Client: A tryptophan sits on a helix at this site, near a strand running along the protein's surface. The target is a 4'-phosphopantetheinyl transferase domain-containing protein from Puccinia triticina, possibly just one domain of it.

Target: MITAVPQSDVFLDRNFTEQELAYCRQSPDFSASLAGKWSAKEAAFKAMKTLSKGAGGAMKKIEILSGPSGPEIKLTGEASKVALEKGIKKFELGISHSNEVAMAFVVARR

Starting minibinder, 69 residues: QKKDKKDIILKFKLFDFSKEGKSGILSPALKESVEEIREKGIKKAKKVLKKNGFDISDEEIKKFMEEEQ

Backbone model:
């Protein structure tokens, strides 16, 4: 079983920054771009939640941006605080697509 | 001591982005896509881990994926 990413305005506004949404809207395939970012956010959240039982911040605080060498993770607010408290020095991220599926992995290093 | 494998966390997440946007039973084509993307993900993750000093086999990465999904 595989889960689809919701695309309602409420869900998008709650979980993505305007910068992220603008990027997705400029993409040739909005749904694919969105699913890639969501997969990355979910992987990062899981990595931080596994390190602690504290609240992971809102998914909007785990921002997936495009860098010169591919996707990058930027943490703000609660997410940044949690990562700092857990001693996480670096996140590495990869995003892949295949037809109608997006996958991301995150490597969190302490 | 502090630089063992416990200092690294690997997580994988997959999501469907088909036009229907419905969760459900995998069609044969979607199953093939999931299998393909898992293999791509393992190869990519292995490269990143090796760059960070961890030489982890495909089998070990597959176990992480099963345990964390």
């Amino acid at each position: 079983m595989i889960t689809a990413v919701p695309q309602s305005d409420v869900f998008l506004d709650r979980n993505f920054t305007e910068q992220e949404l603008a990027y997705c809207r400029q993409s040739p395939d909005f749904s694919a771009s969105l699913a890639g970012k969501w997969s990355a956010k979910e992987a990062a959240f899981k990595a931080m939640k596994t390190l602690s039982k504290g609240a992971g911040g809102a998914m909007k605080k785990i921002e997936i941006l495009s860098g010169p060498s591919g996707p990058e993770i930027k943490l703000t607010g609660e997410a940044s605080k949690v990562a700092l408290e857990k001693g996480i020095k670096k996140f590495e991220l990869g995003i892949s697509h295949s037809n109608e599926v997006a996958m991301a992995f995150v490597v969190a290093r302490r | 001591q502090k630089k063992d494998k416990k200092d690294i966390i690997l997580k994988f997440k997959l999501f469907d982005f088909s036009k229907e946007g419905k969760s459900g039973i995998l069609s044969p084509a979607l199953k093939e896509s999931v299998e393909e993307i898992r293999e791509k993900g393992i190869k990519k993750a292995k490269k990143v881990l090796k760059k960070n000093g961890f030489d982890i086999s495909d089998e070990e990465i597959k176990k992480f994926m099963e345990e964390e999904q």

How do they fit together?

Consultant: The binder's strand pairs with the target's strand around Ala102 to Ala108 and passes that tryptophan, Trp38, while its first helix lies alongside. All structures and binding changes here come from prediction, not from the lab. Each variant is compared with the reference, the best design so far.

Client: What is the effect on binding of changing the binder's Ile9 to Asp and Lys11 to Val?

Consultant: Favourable: predicted binding improves. On the binder's strand, position 9 trades packing on target Ala47 for a salt bridge with Lys49. Val11 keeps the old contacts with target Ala43, Lys46 and Ala47, minus the positive charge. Both swaps plausibly suit this lysine-bearing patch, and both enter the reference.

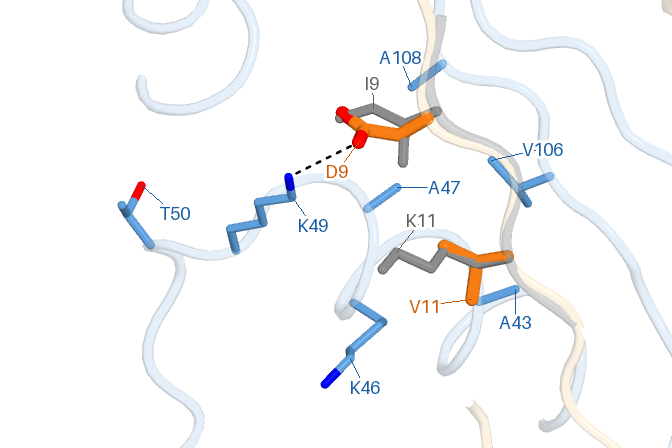
Ile9 to Asp and Lys11 to Val near target Lys46, Ala47 and Lys49, with old side chains gray, new ones orange and target residues blue. Dashes in these pictures mark polar contacts in a single prediction; the text goes by what most predictions agree on, which may be fewer bonds.

Client: Do Phe12 to Ser and Val34 to Leu hurt or help?

Consultant: They hurt badly in the prediction. The strand's Phe12 covers target Met103 and Phe105, whereas serine reaches only Phe105. Helix position 34 touches target Val101 either way, so lost hydrophobic cover is the likelier cause.

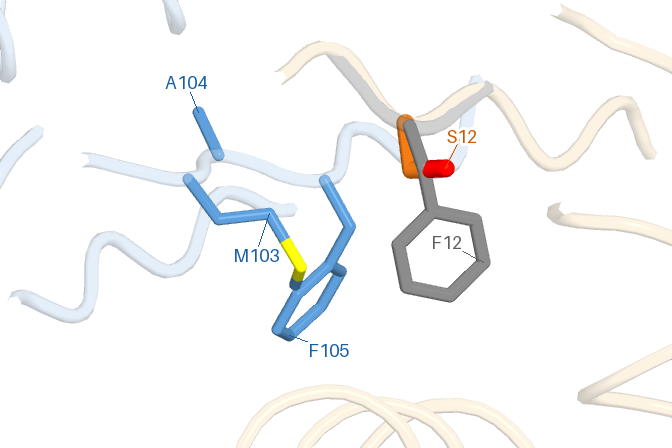
Phe12 to Ser, with target Met103 and Phe105.

Client: What affinity change is expected from Arg38 to Glu with Asn52 to Leu?

Consultant: None to speak of, so the reference stays. Both are on the binder's first helix. Glu38 rests on target Met103, which arginine only grazes, and Leu52 lies against target Arg109 as asparagine does. Neither adds a salt bridge.

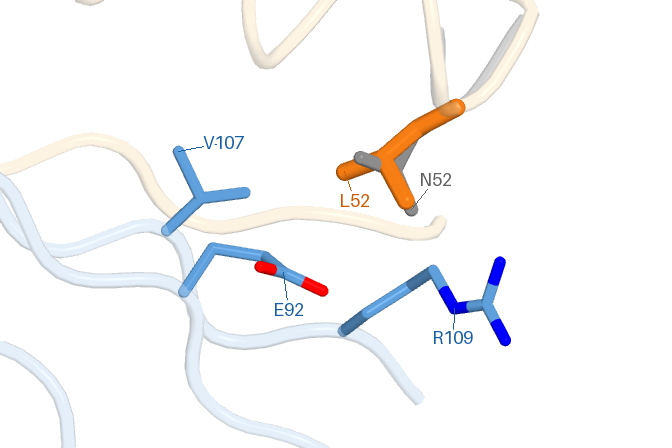
Asn52 to Leu, with target Glu92, Val107 and Arg109.

Client: What is the binding outcome of Leu14 to Glu with Phe15 to Val?

Consultant: Essentially unchanged predicted binding, and neither is kept. Strand position 14 stays on target Met103 and exchanges Val101 for Ile2. Val15 loses target Thr3 and Glu42, but holds Val5, Trp38 and Ser39 and adds Ala4 and Ala35, which may compensate.

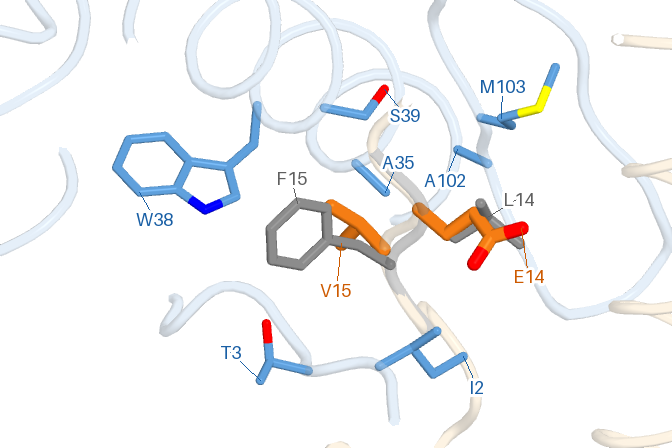
Leu14 to Glu and Phe15 to Val, with target Ile2, Trp38, Ser39 and Met103.

Client: Is Asp16 to Ser with Arg38 to Lys an improvement over the reference?

Consultant: Yes, a predicted improvement, and both are carried forward. At the end of the binder's strand, Ser16 retains the contact with target Ile2 and the backbone hydrogen bonds to Thr3 and Val5. Lys38 settles against target Met103. Removing a negative charge near target Glu100 may help, though the two effects can't be separated.

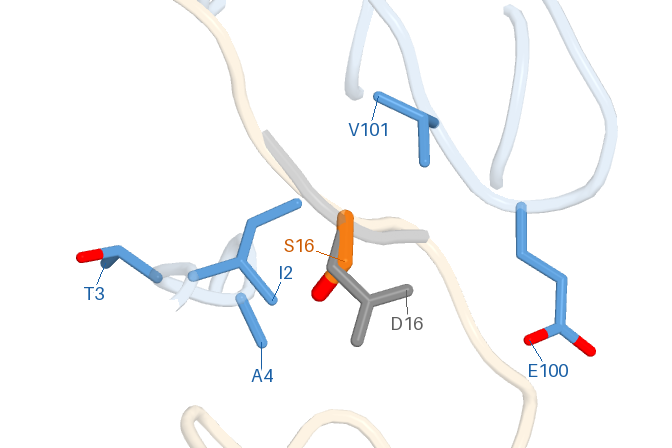
Asp16 to Ser, with target Ile2, Thr3 and Glu100.

Client: If we change Phe15 to Leu, do we lose affinity?

Consultant: Yes, predicted affinity falls. Leucine still meets target Thr3, Trp38 and Ser39 but misses Val5 and Glu42, and binder Ser16 loses its backbone bond to Val5. The earlier valine variant still touches Val5, so that contact may matter more than size alone.

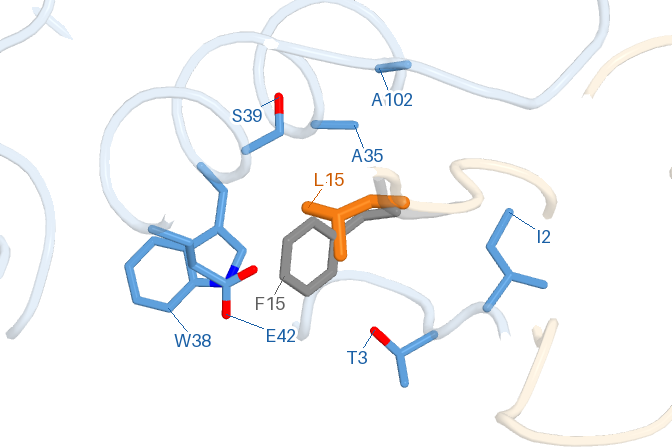
Phe15 to Leu, with target Thr3, Trp38, Ser39 and Glu42.

Client: How do Ser18 to His and Leu30 to Arg affect binding?

Consultant: Unfavourably: modelled binding suffers. His18, in the binder's loop, touches target Glu100 as serine does. Arg30, on the helix, gains a salt bridge with Glu100 but leaves Val101. Binder Ser16 and Gly24 also let go of target Ile2, so an exposed charge pair perhaps can't repay the losses.

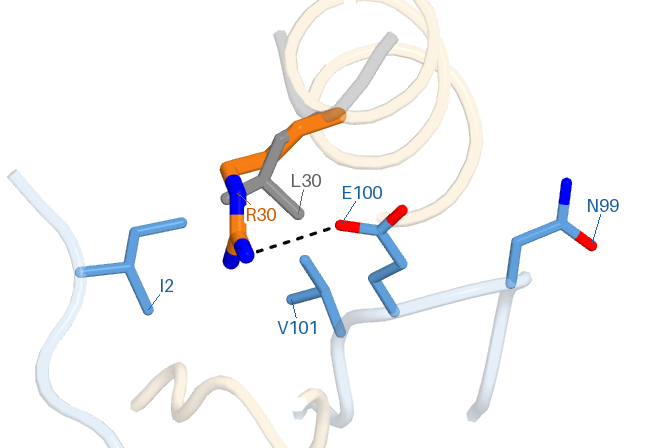
Leu30 to Arg, with target Glu100 and Val101.

Client: Do Phe15 to Pro and Asn52 to Lys hurt or help?

Consultant: They are predicted to hurt severely. Pro15 keeps target Trp38 and Ser39 but loses Thr3, Val5 and Glu42, and proline lacks the backbone NH used in strand pairing. Lys52 forms a salt bridge with target Glu92, but its hydrogen bond to Arg109 gives way to neighbouring like charges. Either swap could contribute.

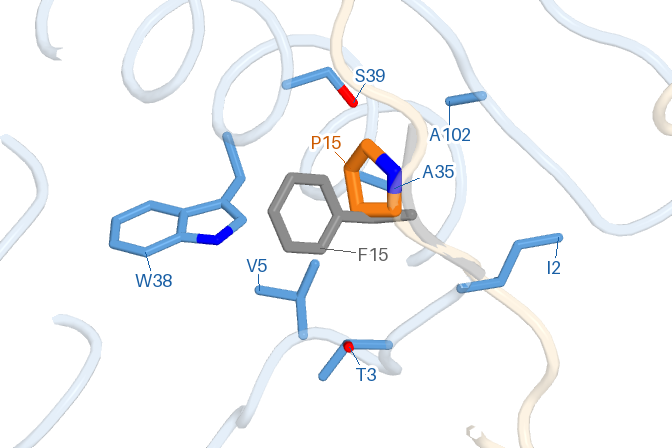
Phe15 to Pro, with target Thr3, Val5, Trp38 and Ser39.

Client: What is the expected affinity change for Gly41 to Gln?

Consultant: An increase, and this becomes the reference. With no side chain, this helix glycine scarcely reaches the target. Glutamine lies against target Ser96, Met103, Ala104 and Phe105, hydrogen bonding to Ser96 and the Phe105 backbone. It appears to fill a gap while satisfying the polar groups lining it.

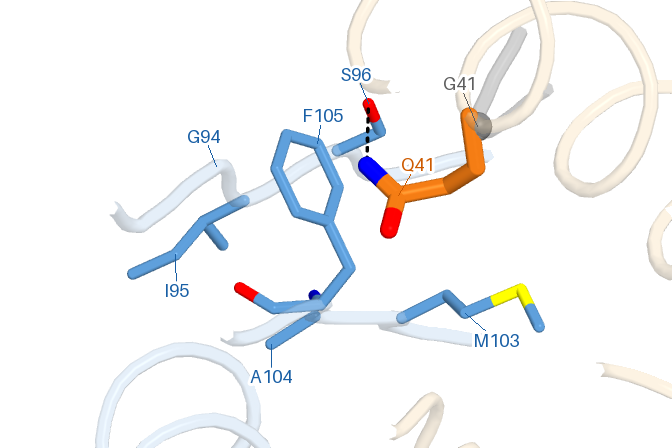
Gly41 to Gln, with target Ser96, Met103, Ala104 and Phe105.

Client: What is the outcome of Phe15 to Leu together with Ser33 to Pro?

Consultant: Greatly impaired binding, as modelled. Leu15 again misses target Val5 and Glu42. Pro33 gives up serine's hydrogen bond to the target's Asn99 backbone and only brushes that loop. The drop exceeds that for leucine alone on the earlier reference, suggesting proline adds harm, perhaps by distorting the binder's helix.

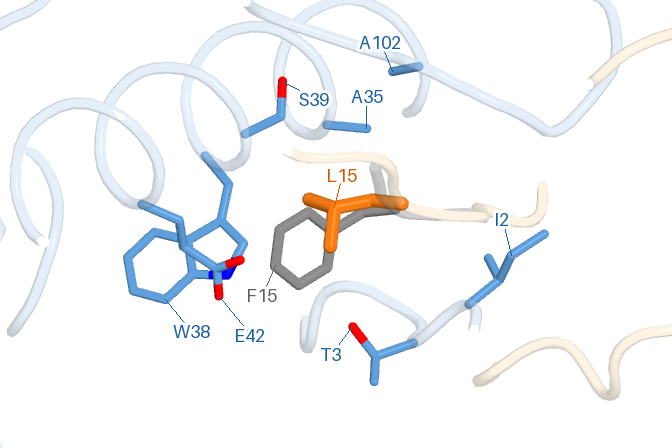
Phe15 to Leu, with target Trp38, Ser39 and Glu42.

Client: Does Ser16 to Thr with Asn52 to Gln improve on the reference?

Consultant: No, it's predicted to be on par, so neither is adopted. Thr16 keeps serine's contacts, adding target Ala4 and a hydrogen bond to the Glu100 backbone. Gln52 bonds to target Glu92 as well as Arg109. These conservative swaps seem tolerated, but the extra contacts bring no clear gain.

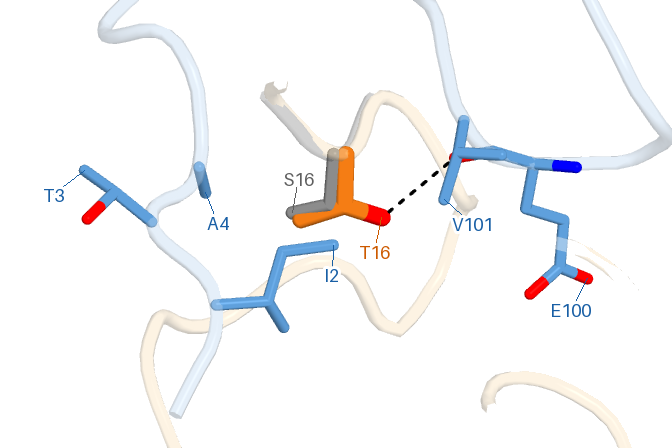
Ser16 to Thr, with target Ile2, Ala4 and Glu100.

Client: With Phe17 to Leu and Glu36 to Tyr, do we lose affinity?

Consultant: Yes, predicted affinity falls sharply, and the variant has no reliable placement, so its contacts are unknown. In the reference, the loop's Phe17 nestles among target Ser31, Ala32, Ala35 and Glu100 to Ala102, while the helix's Glu36 hydrogen bonds to target Ser98. Losing an aromatic anchor is a plausible cause, but tyrosine could share the blame.

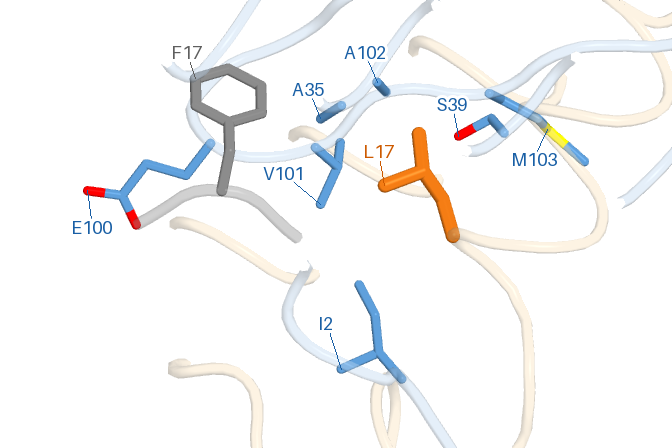
Phe17 to Leu, laid onto the earlier design's pose, with target Ala35, Val101 and Ala102.

Client: What effect does Met65 to Trp have?

Consultant: An unfavourable one: computed binding suffers. From the binder's second helix, Met65 rests on target Met103. Tryptophan hardly makes contact, and binder Phe12 loses Met103 too, suggesting the rigid ring disturbs nearby packing.

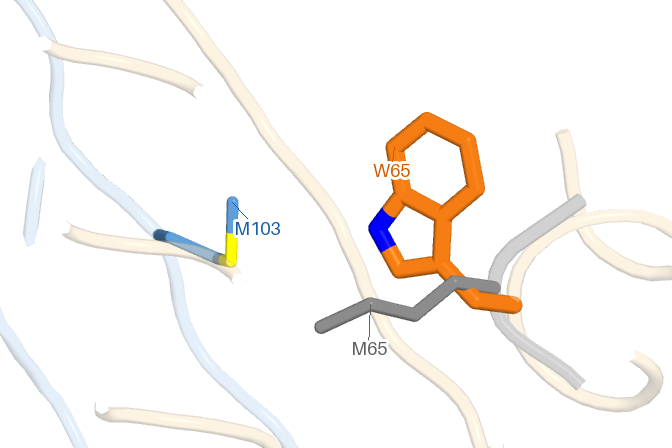
Met65 to Trp, with target Met103.

Client: Does Ser16 to Ile hurt or help?

Consultant: It hurts, by prediction. Isoleucine touches target Val101 instead of Ile2, and the backbone bonds to Thr3 and Val5 vanish. The threonine variant keeps those, so the trouble is probably greater bulk or the missing hydroxyl rather than branching.

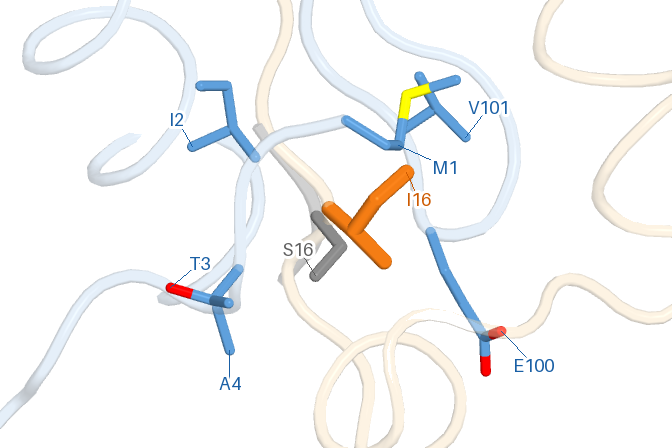
Ser16 to Ile, with target Ile2, Thr3 and Val101.

Client: What affinity change is expected for Ile37 to Trp?

Consultant: A large decrease. On the binder's helix, Ile37 fits against target Ser96 to Ser98 and Val101 to Met103. Tryptophan touches all the same residues and adds a hydrogen bond to Ser96, so its contacts don't explain the fall. It may be too large for a snug space.

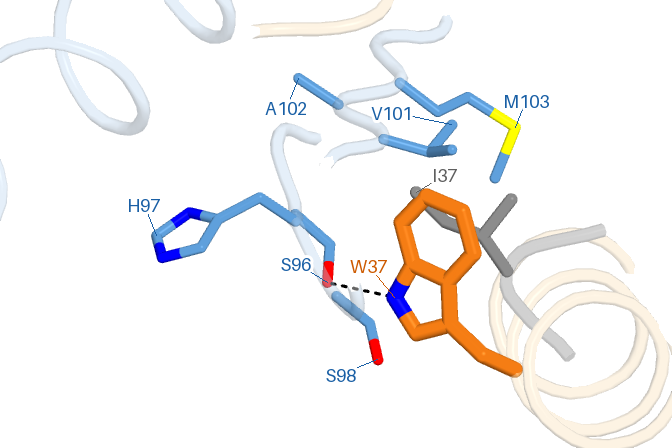
Ile37 to Trp, with target Ser96, His97, Val101 and Met103.

Client: What is the binding outcome of Asp9 to Asn with Phe12 to Gln?

Consultant: Heavily impaired predicted binding. Asp9, whose salt bridge in the current reference is with target Arg110, loses it and instead hydrogen bonds to the Ala47 backbone. Gln12 still touches target Met103 and Phe105, but a polar amide probably serves them poorly. That fits the serine variant, though neither isolates position 12.

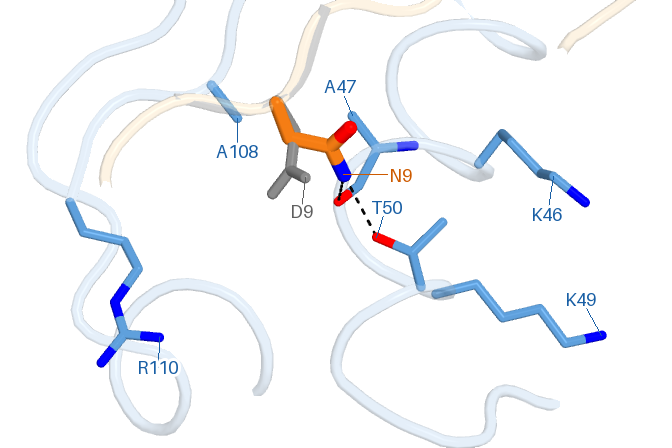
Asp9 to Asn, with target Ala47, Lys49 and Arg110.

Client: Is Leu14 to Phe with Lys22 to Glu an improvement?

Consultant: No, it's a predicted step backward. Phe14 adds target Val101 to leucine's Ile2 and Met103, and Glu22, in the binder's loop, just skims target Ala4, where lysine has no lasting contact. These contacts give no clear reason, though binder Ser33 and Lys40 lose their bonds to the target's backbone.

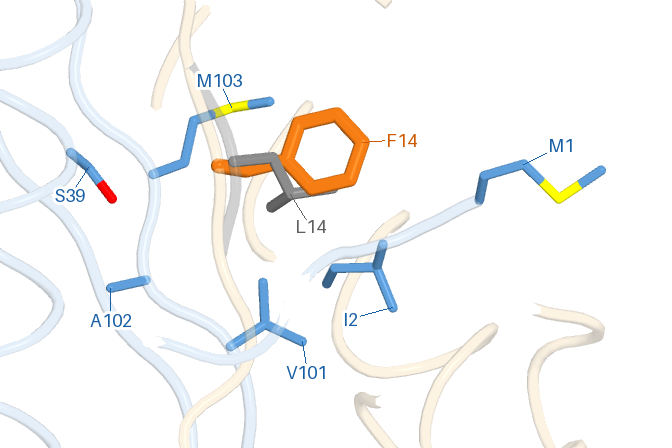
Leu14 to Phe, with target Ile2, Val101 and Met103.

Client: Does Lys13 to Leu cost affinity?

Consultant: Yes, modelled affinity falls. From the binder's strand, lysine stretches across target Ser39, Glu42, Ala43 and Lys46, while leucine reaches only Glu42 and Ala43. Length, and perhaps positive charge beside Glu42, seem to count.

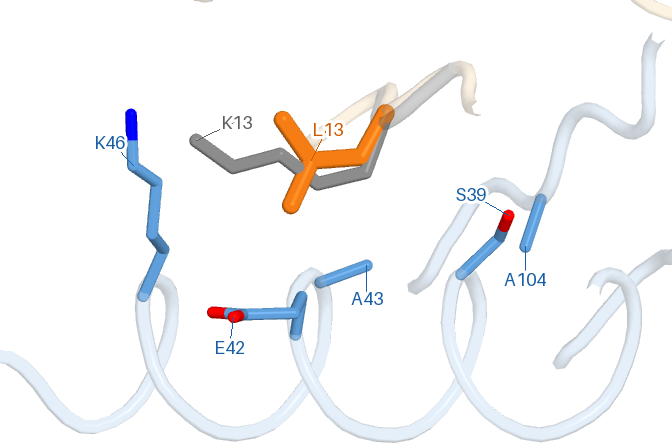
Lys13 to Leu, with target Ser39, Glu42, Ala43 and Lys46.

Client: How does Met65 to Phe affect binding?

Consultant: Unfavourably, in the prediction. Phenylalanine does stay on target Met103, but binder Phe12 and Lys38 lose it. Both aromatic swaps cost Phe12 that contact, so flexible methionine probably shares the space better.

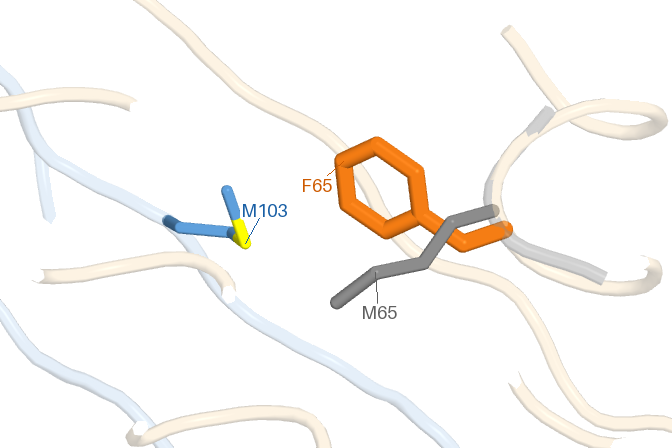
Met65 to Phe, with target Met103.

Client: Which design comes out best overall?

Consultant: The one carrying Ile9 to Asp, Lys11 to Val, Asp16 to Ser, Arg38 to Lys and Gly41 to Gln. It is predicted to bind far better than the start, with a confidently modelled interface.

Its sequence: QKKDKKDIDLVFKLFSFSKEGKSGILSPALKESVEEIKEKQIKKAKKVLKKNGFDISDEEIKKFMEEEQ

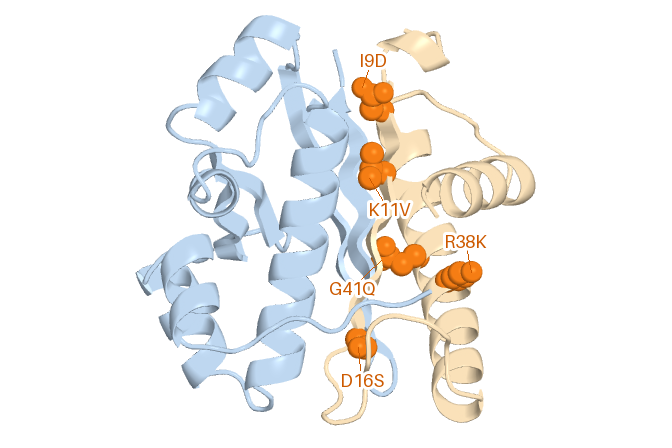
The whole final complex, with the target pale blue, the binder pale orange and side chains that differ from the start as orange spheres.

Client: So what does this target want from a binder?

Consultant: The predictions favour a strand paired along the target's Ala102 to Ala108, with Phe12 covering target Met103 and Phe105, a long Lys13 beside Glu42, Phe15 reaching Val5 and Trp38, and Phe17 next to Ala35. They also favour Asp9 and Val11 by the target's basic patch, and a small hydroxyl-bearing residue at binder position 16. On the helices, they favour compact Ile37, gap-filling Gln41 by target Ser96 and Phe105, and flexible Met65. Support is most direct for binder positions 13, 15, 16, 37, 41 and 65, each changed alone.

They argue against polar residues at binder position 12, leucine at 13 or 15, isoleucine at 16, proline at 15 or 33, tryptophan at 37 and aromatic rings at 65. An added salt bridge or hydrogen bond is no guarantee of better predicted binding if the surrounding fit gives way.